# Mutating a minibinder against a DUF302 domain-containing protein

The target was a DUF302 domain-containing protein from unclassified Gammaproteobacteria.

Target sequence: MHQYPHIFVIIFLSLFLSFHTHAHASGQNNNYEISSDKSLQDILEDIEFAMTEHNLRIVDRLHIGQAIKLRGNEDFPDYEVILYCNLTFAQKMLELDPELINTCPGRVTVRGKANSYIISAPLWPEQNTDIRLNELMHALNNQLIKIVDYAALEWSKPYEN

Starting binder: EEEEDLVASLFPHFAERAKREIAESDDSLEELLEKAESGARKFQELAAKFGVDPDPEDLYARLREQVLGQ

The predicted pose of the binder on its target:
């Protein structure tokens, strides 16, 4: 009774163990994004209104795509950046981590071409060692998700059954 | 509580934009009423994500006023 079958079984089991599905869909950026076919003007208006209603002050509006088009590339896509801040949040975050000045103010962006835009908000990391940072960033991220959701909302399409 | 106030301020803004789009639209009255019903349901779904449950018939009645006032 010689053990070639037992050797094959052991090899098969080790091959099964090495066949762990580590296929993670989690390797992407921490951005919250929705596609929209609304006009750029409507998207930007809705972002700004929702930001204001969430007490996020608009700090600046950067019309990057328009600036590039004006240099002579009229077909360049639209790229818009809306910078926001809430100084109460900013003070608390900077007191906990001064390096956050590199990512404050925050932003919501819109990119694309007529009736084919992506609305995007980079989310704040919620897995910091300091739990107080995680709570602040979670609160901000909830506001950003709601802002992006509202900006993508449109009335002009029929409900799909 | 703050979510209810937020939803209450967002809906008039959403409805006002619908009013502008209706005024610019070539759609039939029937098509506009269908869009108003769809818009009310979409807004209710958004509100539900905020933990708020507005009555979709009230939302529709408000949007229907925009259509019929044009």
């Amino acid at each position: 009774m010689h053990q070639y079958p037992h050797i094959f079984v052991i090899i098969f089991l080790s091959l099964f163990l090495s066949f762990h599905t580590h296929a993670h869909a989690s390797g992407q950026n921490n951005n919250y994004e929705i596609s929209s076919d609304k006009s750029l003007q409507d998207i930007l208006e809705d972002i700004e209104f929702a930001m204001t209603e969430h007490n996020l002050r608009i700090v600046d509006r950067l019309h990057i795509g328009q600036a590039i088009k004006l240099r002579g590339n009229e077909d360049f896509p639209d790229y818009e950046v809306i910078l926001y801040c809430n100084l109460t949040f900013a003070q608390k975050m900077l007191e906990l981590d001064p390096e956050l000045i590199n990512t404050c103010p925050g932003r919501v962006t819109v990119r694309g071409k007529a009736n084919s835009y992506i609305i995007s908000a980079p989310l704040w990391p919620e897995q910091n060692t300091d739990i107080r940072l995680n709570e602040l960033m979670h609160a901000l991220n909830n506001q950003l998700i709601k802002i992006v959701d509202y900006a993508a909302l449109e009335w002009s399409k029929p409900y799909e059954n | 509580e703050e979510e209810e106030d937020l939803v209450a301020s967002l809906f008039p803004h959403f409805a006002e934009r619908a009013k502008r789009e209706i005024a610019e639209s070539d759609d039939s009255l029937e098509e506009l009423l269908e869009k108003a019903e769809s818009g009310a349901r979409k807004f209710q779904e958004l509100a539900a994500k905020f933990g708020v449950d507005p009555d979709p018939e009230d939302l529709y009645a408000r949007l229907r006023e925009q259509v019929l006032g044009q």

All structures and outcomes here came from computer prediction, and none was measured in an experiment.

## Step 1: Lys49→Gln

In the Lys49→Gln variant, the binder's predicted hold on the target was weaker than that of the reference (the best design so far, here the starting binder). Lys49, on the binder's second helix, had formed a salt bridge with target Asp149, which the neutral glutamine hardly reached. Losing that charge pair was the likely cost, and lysine stayed.

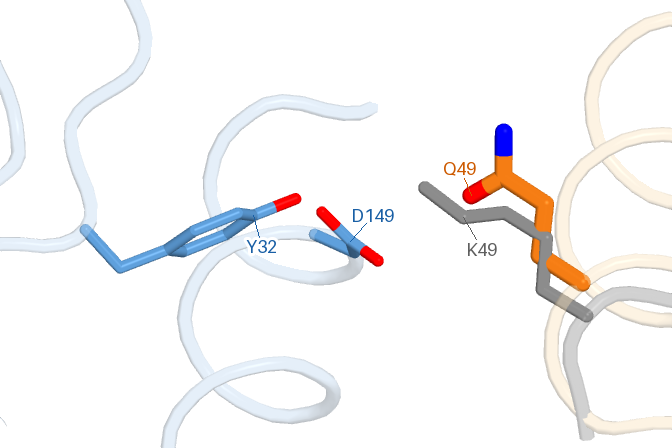
Lys49→Gln near target Tyr32 and Asp149, with the old side chain gray, the new one orange and target residues blue. The close-ups each come from a single predicted structure, whose polar contacts are dashed; the text counts only contacts that most of the models share.

## Step 2: Phe14→Leu

Phe14→Leu appeared to impair predicted binding severely. On the first helix, Phe14 had rested against target Tyr150, Leu153, Glu154 and Trp155, with a backbone hydrogen bond to Tyr150. The variant could not be docked reliably. Leucine is hydrophobic too, but perhaps lacked the reach and flat face to cover that patch.

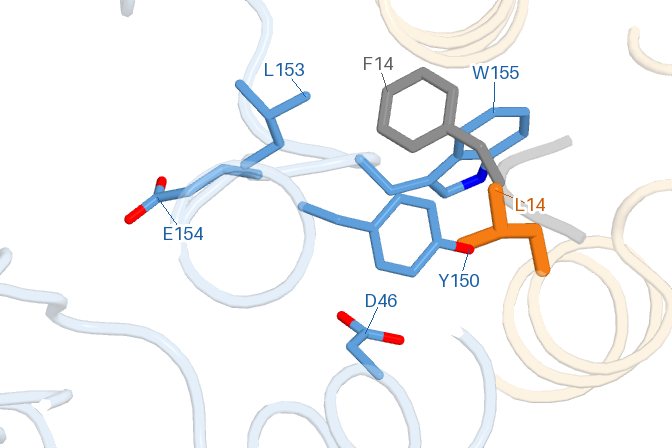
Phe14→Leu with target Asp46, Tyr150, Leu153, Glu154 and Trp155.

## Step 3: Glu3→Gln

For Glu3→Gln, predicted affinity was lower than the reference's. Glu3, near the binder's N-terminus, had made a salt bridge with target Lys146, whereas glutamine found no lasting contact. The two side chains are nearly the same shape, so the negative charge was probably what mattered.

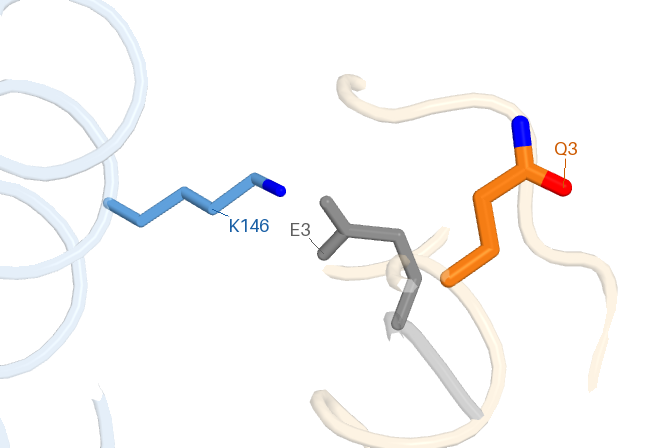
Glu3→Gln beside target Lys146.

## Step 4: Phe14→Gln

Carrying Phe14→Gln, the binder was predicted to bind far worse than the reference. A polar amide replaced the ring that had lain against target Tyr150, Leu153 and Trp155, and no dependable complex emerged. As with leucine, the lost packing surface was a plausible cause.

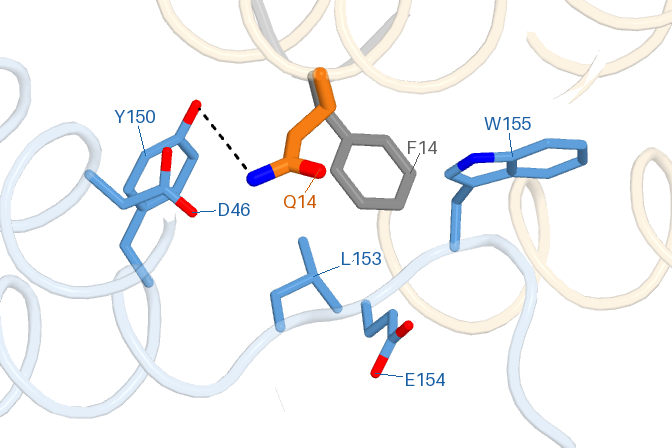
Phe14→Gln among target Asp46, Tyr150, Leu153, Glu154 and Trp155.

## Step 5: His13→Phe/Arg41→Ala/Phe43→Ile

In the His13→Phe/Arg41→Ala/Phe43→Ile variant, the modelled hold was much weaker. His13 had touched target Asp46 and Phe49 and hydrogen-bonded to Tyr150, a bond that a phenylalanine ring cannot make. On the second helix, Arg41 had leaned on target Tyr159 and Phe43 on Leu153. The variant's placement was uncertain, and no single mutation could be blamed.

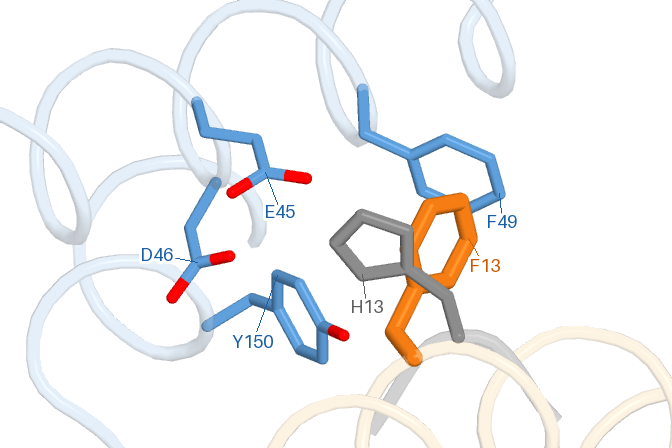
His13→Phe, with the variant overlaid on the earlier design's pose, near target Glu45, Asp46, Phe49 and Tyr150.

## Step 6: Leu46→Glu

Leu46→Glu appeared to do great harm to predicted binding. Binder Leu46 had packed against target Asp149 and Tyr150. Glutamate touched Asp149 and Leu153 instead, bringing its negative charge close to the aspartate's. Repulsion and the lost nonpolar contact with Tyr150 probably both contributed.

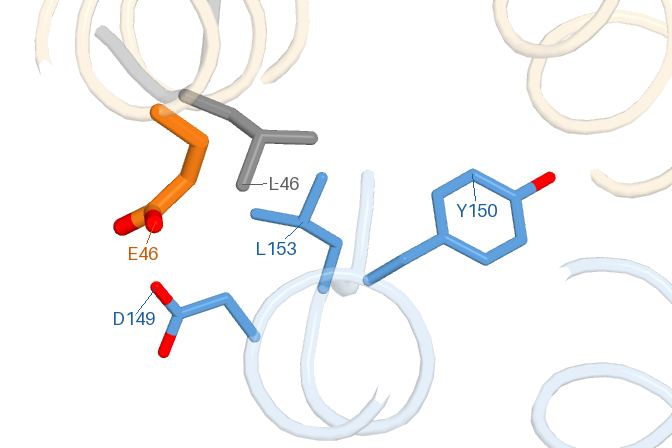
Leu46→Glu with target Asp149, Tyr150 and Leu153.

## Step 7: Glu3→Lys/Leu10→Ile/Phe50→Leu

For Glu3→Lys/Leu10→Ile/Phe50→Leu, computed affinity fell far below the reference's. Lys3 lost the salt bridge to target Lys146, while Leu50 still touched that lysine, as Phe50 had. Leu10 had sat against target Phe49, Ala50 and Tyr150, with a backbone hydrogen bond to Tyr150, but the β-branched isoleucine met only Phe49 and Glu53. Either loss could have hurt, and their shares could not be separated.

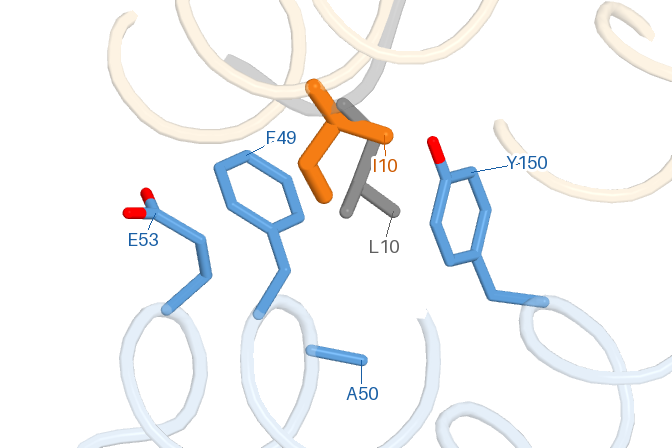
Leu10→Ile with target Phe49, Ala50, Glu53 and Tyr150.

## Step 8: Glu3→Asp/Arg17→Tyr/Ala18→Trp

Carrying Glu3→Asp/Arg17→Tyr/Ala18→Trp, the binder was expected to bind much worse. Arg17 had formed salt bridges with target Asp42 and Asp46, which tyrosine cannot do. Ala18 had touched target Trp155, where a tryptophan might have been too bulky, and Asp3 shortened the side chain that had reached Lys146. Without a trustworthy structure, these remained only candidate causes.

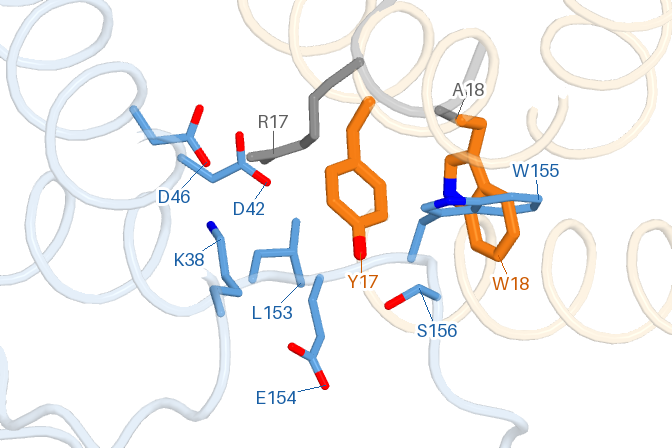
Arg17→Tyr/Ala18→Trp, overlaid on the earlier design's pose, with target Lys38, Asp42, Asp46 and Leu153 through Ser156.

## Step 9: Leu10→Phe/Phe14→Lys/Phe50→Tyr

In the Leu10→Phe/Phe14→Lys/Phe50→Tyr variant, the predicted hold was about unchanged. Lys14 lost the ring's contact with target Trp155 and came near the like-charged Lys38. However, it still packed on Tyr150 and Leu153, and it added a salt bridge to Asp46 and a hydrogen bond to the Leu153 backbone. Phe10 kept leucine's contacts and also reached target Glu53, while Tyr50 hydrogen-bonded to Asp149.

Gains and losses may have cancelled. Position 14 could evidently do without a ring, at least in this combination. The starting binder remained the reference.

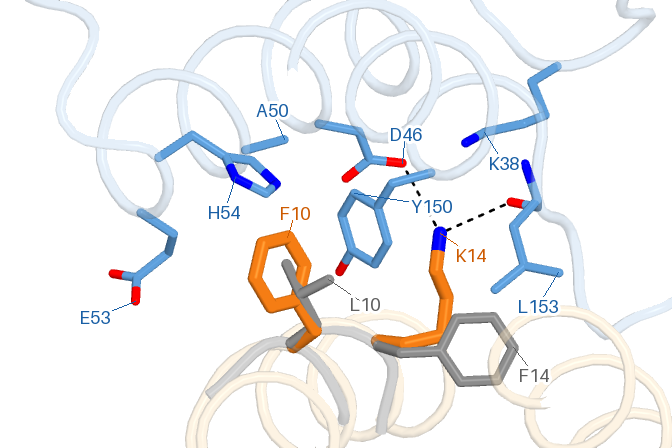
Phe14→Lys/Leu10→Phe with target Lys38, Asp46, Ala50, Glu53, His54, Tyr150 and Leu153.

## Step 10: His13→Trp

His13→Trp appeared to damage predicted binding badly. Histidine had fitted among target Asp46, Phe49 and Tyr150, hydrogen-bonding to the tyrosine. With tryptophan, no convincing bound arrangement was found. The larger indole may have been unable to fit the space or make the same bond.

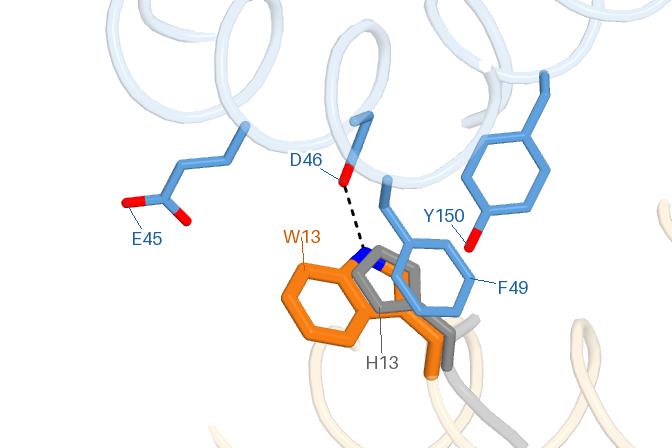
His13→Trp near target Glu45, Asp46, Phe49 and Tyr150.

## Step 11: Arg17→Tyr/Lys42→Asn/Phe43→Ile

For Arg17→Tyr/Lys42→Asn/Phe43→Ile, predicted affinity was far lower. The mutations removed the charge that had paired with target Asp42 and Asp46, shortened the side chain that had hydrogen-bonded to the Lys157 backbone, and replaced the ring against Leu153. The binding mode was unresolved. Arg17→Tyr and Phe43→Ile had each appeared in a poor variant before, but neither was tested alone.

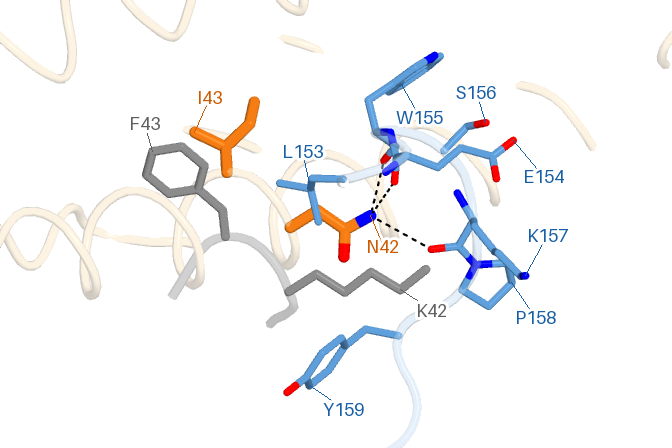
Lys42→Asn/Phe43→Ile beside target residues Leu153 through Tyr159.

## Step 12: Ala18→Leu

Carrying Ala18→Leu, the binder was predicted to bind far better than the reference. Both side chains touched target Trp155, but leucine offers an indole ring much more nonpolar surface, which probably explained the gain.

The surroundings adjusted too. Binder Arg17 now packed on Trp155, Phe14 gained a backbone hydrogen bond to it, and Lys42 formed a salt bridge with target Glu154. Binder Glu21 lost its hydrogen bond to Trp155 but also its unfavorable closeness to Asp42, and Ile22 no longer touched Trp155. This variant became the reference.

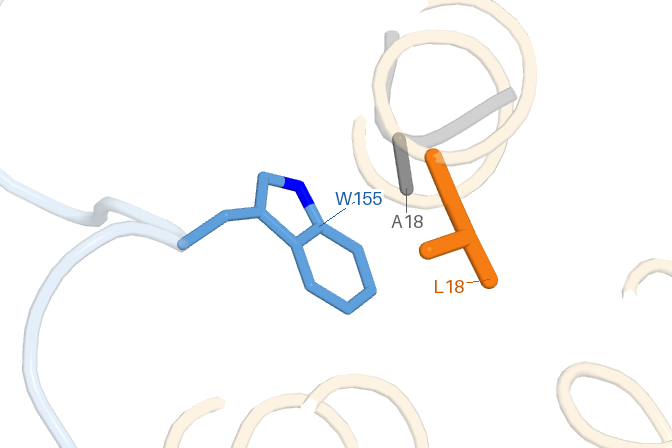
Ala18→Leu against target Trp155.

## Step 13: Leu6→Gln/His13→Trp/Lys35→Phe

In the Leu6→Gln/His13→Trp/Lys35→Phe variant, the computed hold was much weaker than the new reference's. Leu6 had rested on target Glu53 and His54, while Lys35 had only grazed Trp155. The variant could not be placed with confidence. His13→Trp had done the same alone in step 10, so disturbing the site beside target Tyr150 may have been enough.

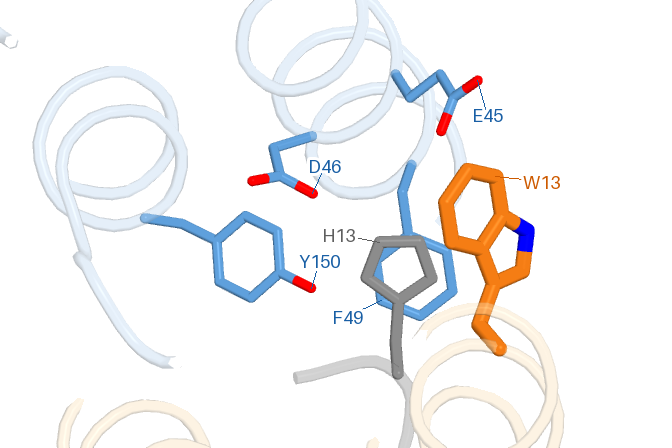
His13→Trp with target Glu45, Asp46, Phe49 and Tyr150.

## Step 14: Phe14→Ser/Leu18→Met/Gly39→Leu

Phe14→Ser/Leu18→Met/Gly39→Leu appeared to weaken predicted binding greatly. All three positions had bordered target Trp155, Gly39 only marginally. Serine removed most of Phe14's packing surface, methionine made position 18 more flexible, and leucine added bulk where there had been no side chain. No reliable structure resulted. Step 2 and step 4 made Phe14→Ser a suspect, without clearing the others.

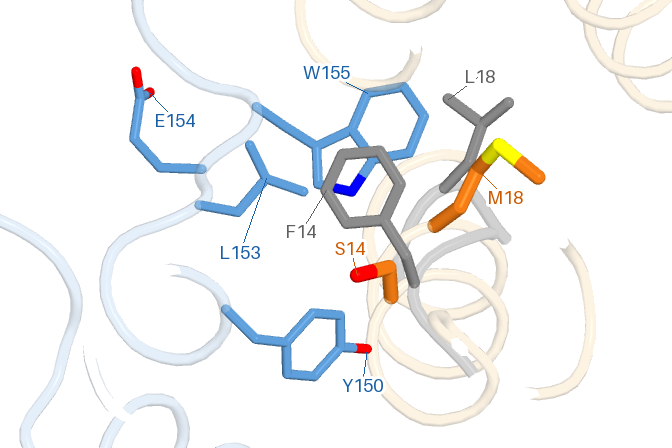
Phe14→Ser/Leu18→Met, overlaid on the earlier design's pose, with target Tyr150, Leu153, Glu154 and Trp155.

## Step 15: Leu6→Ile/Ser9→Ala/Glu45→Asp

For Leu6→Ile/Ser9→Ala/Glu45→Asp, predicted affinity was higher than the reference's. Ile6 kept leucine's contacts with target Glu53 and His54, and Ala9 still touched Glu53 without serine's hydrogen bond. Binder Glu45 had merely brushed target Tyr159 in the reference, whereas the shorter Asp45 packed against it and hydrogen-bonded to it. Binder Ser38 also settled onto Tyr159, Leu10 onto Ala50 and Lys42 onto Leu153, which Phe43 no longer touched.

A closer fit around Tyr159 may have helped, as may alanine's preference for helices, but no mutation was isolated. All three were carried into the new reference.

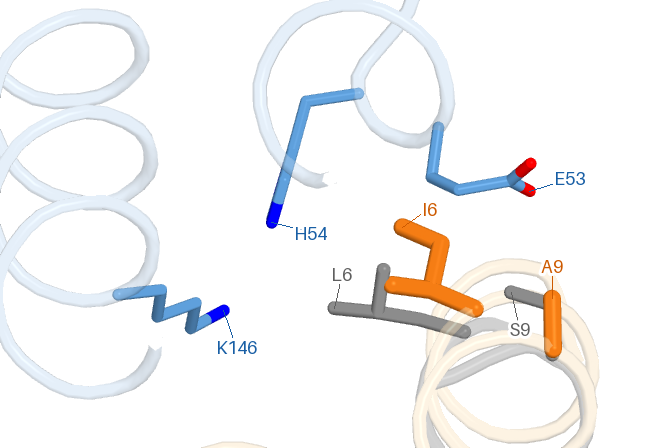
Leu6→Ile/Ser9→Ala with target Glu53, His54 and Lys146.

## Step 16: Glu21→Asp

Carrying Glu21→Asp, the binder was expected to bind about as well as the reference. Glu21 had packed on target Trp155, which the shorter aspartate scarcely reached. That contact seemed to contribute little, perhaps because Phe14, Arg17 and Leu18 already covered the ring. Glutamate was retained.

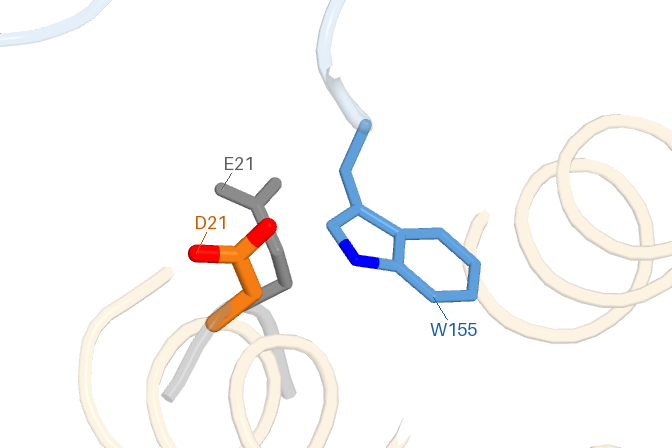
Glu21→Asp beside target Trp155.

## Step 17: Phe14→Gln/Leu32→Asn/Lys42→Ala

In the Phe14→Gln/Leu32→Asn/Lys42→Ala variant, the predicted hold was far weaker. Gln14 still touched target Tyr150, Leu153 and Trp155 and hydrogen-bonded to Asp46, but Phe14's backbone hydrogen bonds were gone. Ala42 lost lysine's salt bridge to target Glu154 and its hydrogen bonds to the Glu154 and Lys157 backbone. Neither Leu32 nor Asn32 held a target contact, so any effect there was probably on the binder's fold. The losses at positions 14 and 42 could both have loosened the grip on the target's loop.

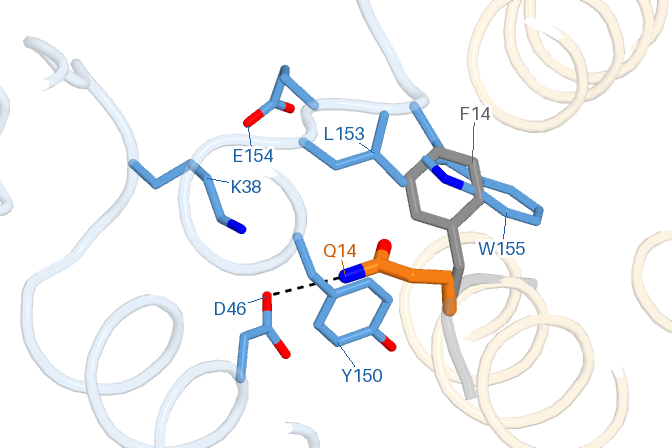
Phe14→Gln with target Lys38, Asp46, Tyr150, Leu153, Glu154 and Trp155.

## Step 18: His13→Trp/Arg41→Lys/Phe50→Ile

His13→Trp/Arg41→Lys/Phe50→Ile appeared to impair predicted binding heavily. In the reference, Arg41 had lain against target Tyr159 and Phe50 against His54 and Lys146, and both replacements were smaller. As with every Trp13 variant, the binder's position was uncertain, so little could be learned about the other two mutations.

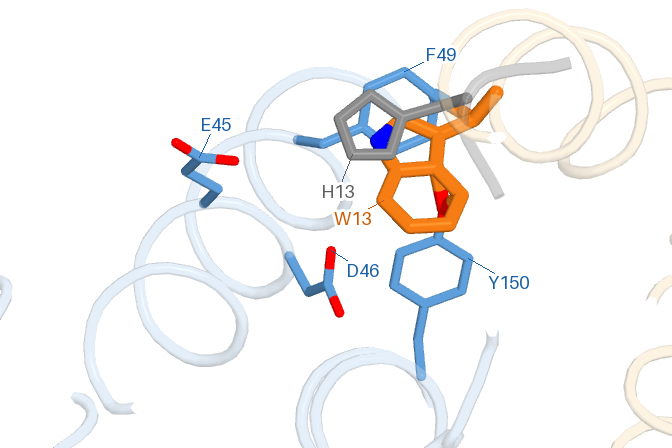
His13→Trp among target Glu45, Asp46, Phe49 and Tyr150.

## The best design and what the target wanted

The best design came from step 15. It carried Leu6→Ile/Ser9→Ala/Ala18→Leu/Glu45→Asp and was predicted to bind far better than the starting binder, with a confidently modelled interface.

Final binder: EEEEDIVAALFPHFAERLKREIAESDDSLEELLEKAESGARKFQDLAAKFGVDPDPEDLYARLREQVLGQ

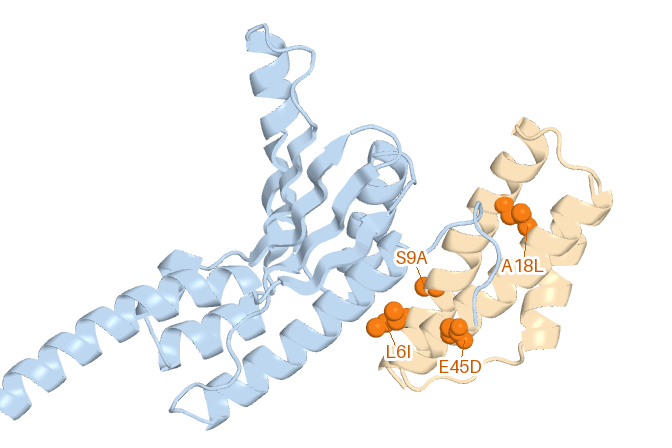
The whole final complex, with the target pale blue, the binder pale orange and side chains that differ from the start as orange spheres.

The predictions favored close packing around target Tyr150 and Trp155. Leucine at binder position 18, against Trp155, was the clearest gain. Phe14 spanned both rings, while Leu10 and Leu46 gave Tyr150 nonpolar neighbors and His13 gave it a compact hydrogen-bonding partner. Phe10, Lys14 and Tyr50 were tolerated together but brought no advantage.

Around that core, the predictions favored complementary charges, with binder Glu3 opposite target Lys146 and binder Lys49 opposite Asp149. The best design also kept Arg17 against target Asp42, Glu45 and Asp46, and Lys42 against Glu154 and the loop backbone, and it set binder Asp45 on Tyr159. Support for these three came only from contacts and combined mutations.

The predictions disfavored tryptophan at binder position 13, leucine or glutamine at 14, a negative charge at 46 beside target Asp149, and neutralizing Glu3 or Lys49.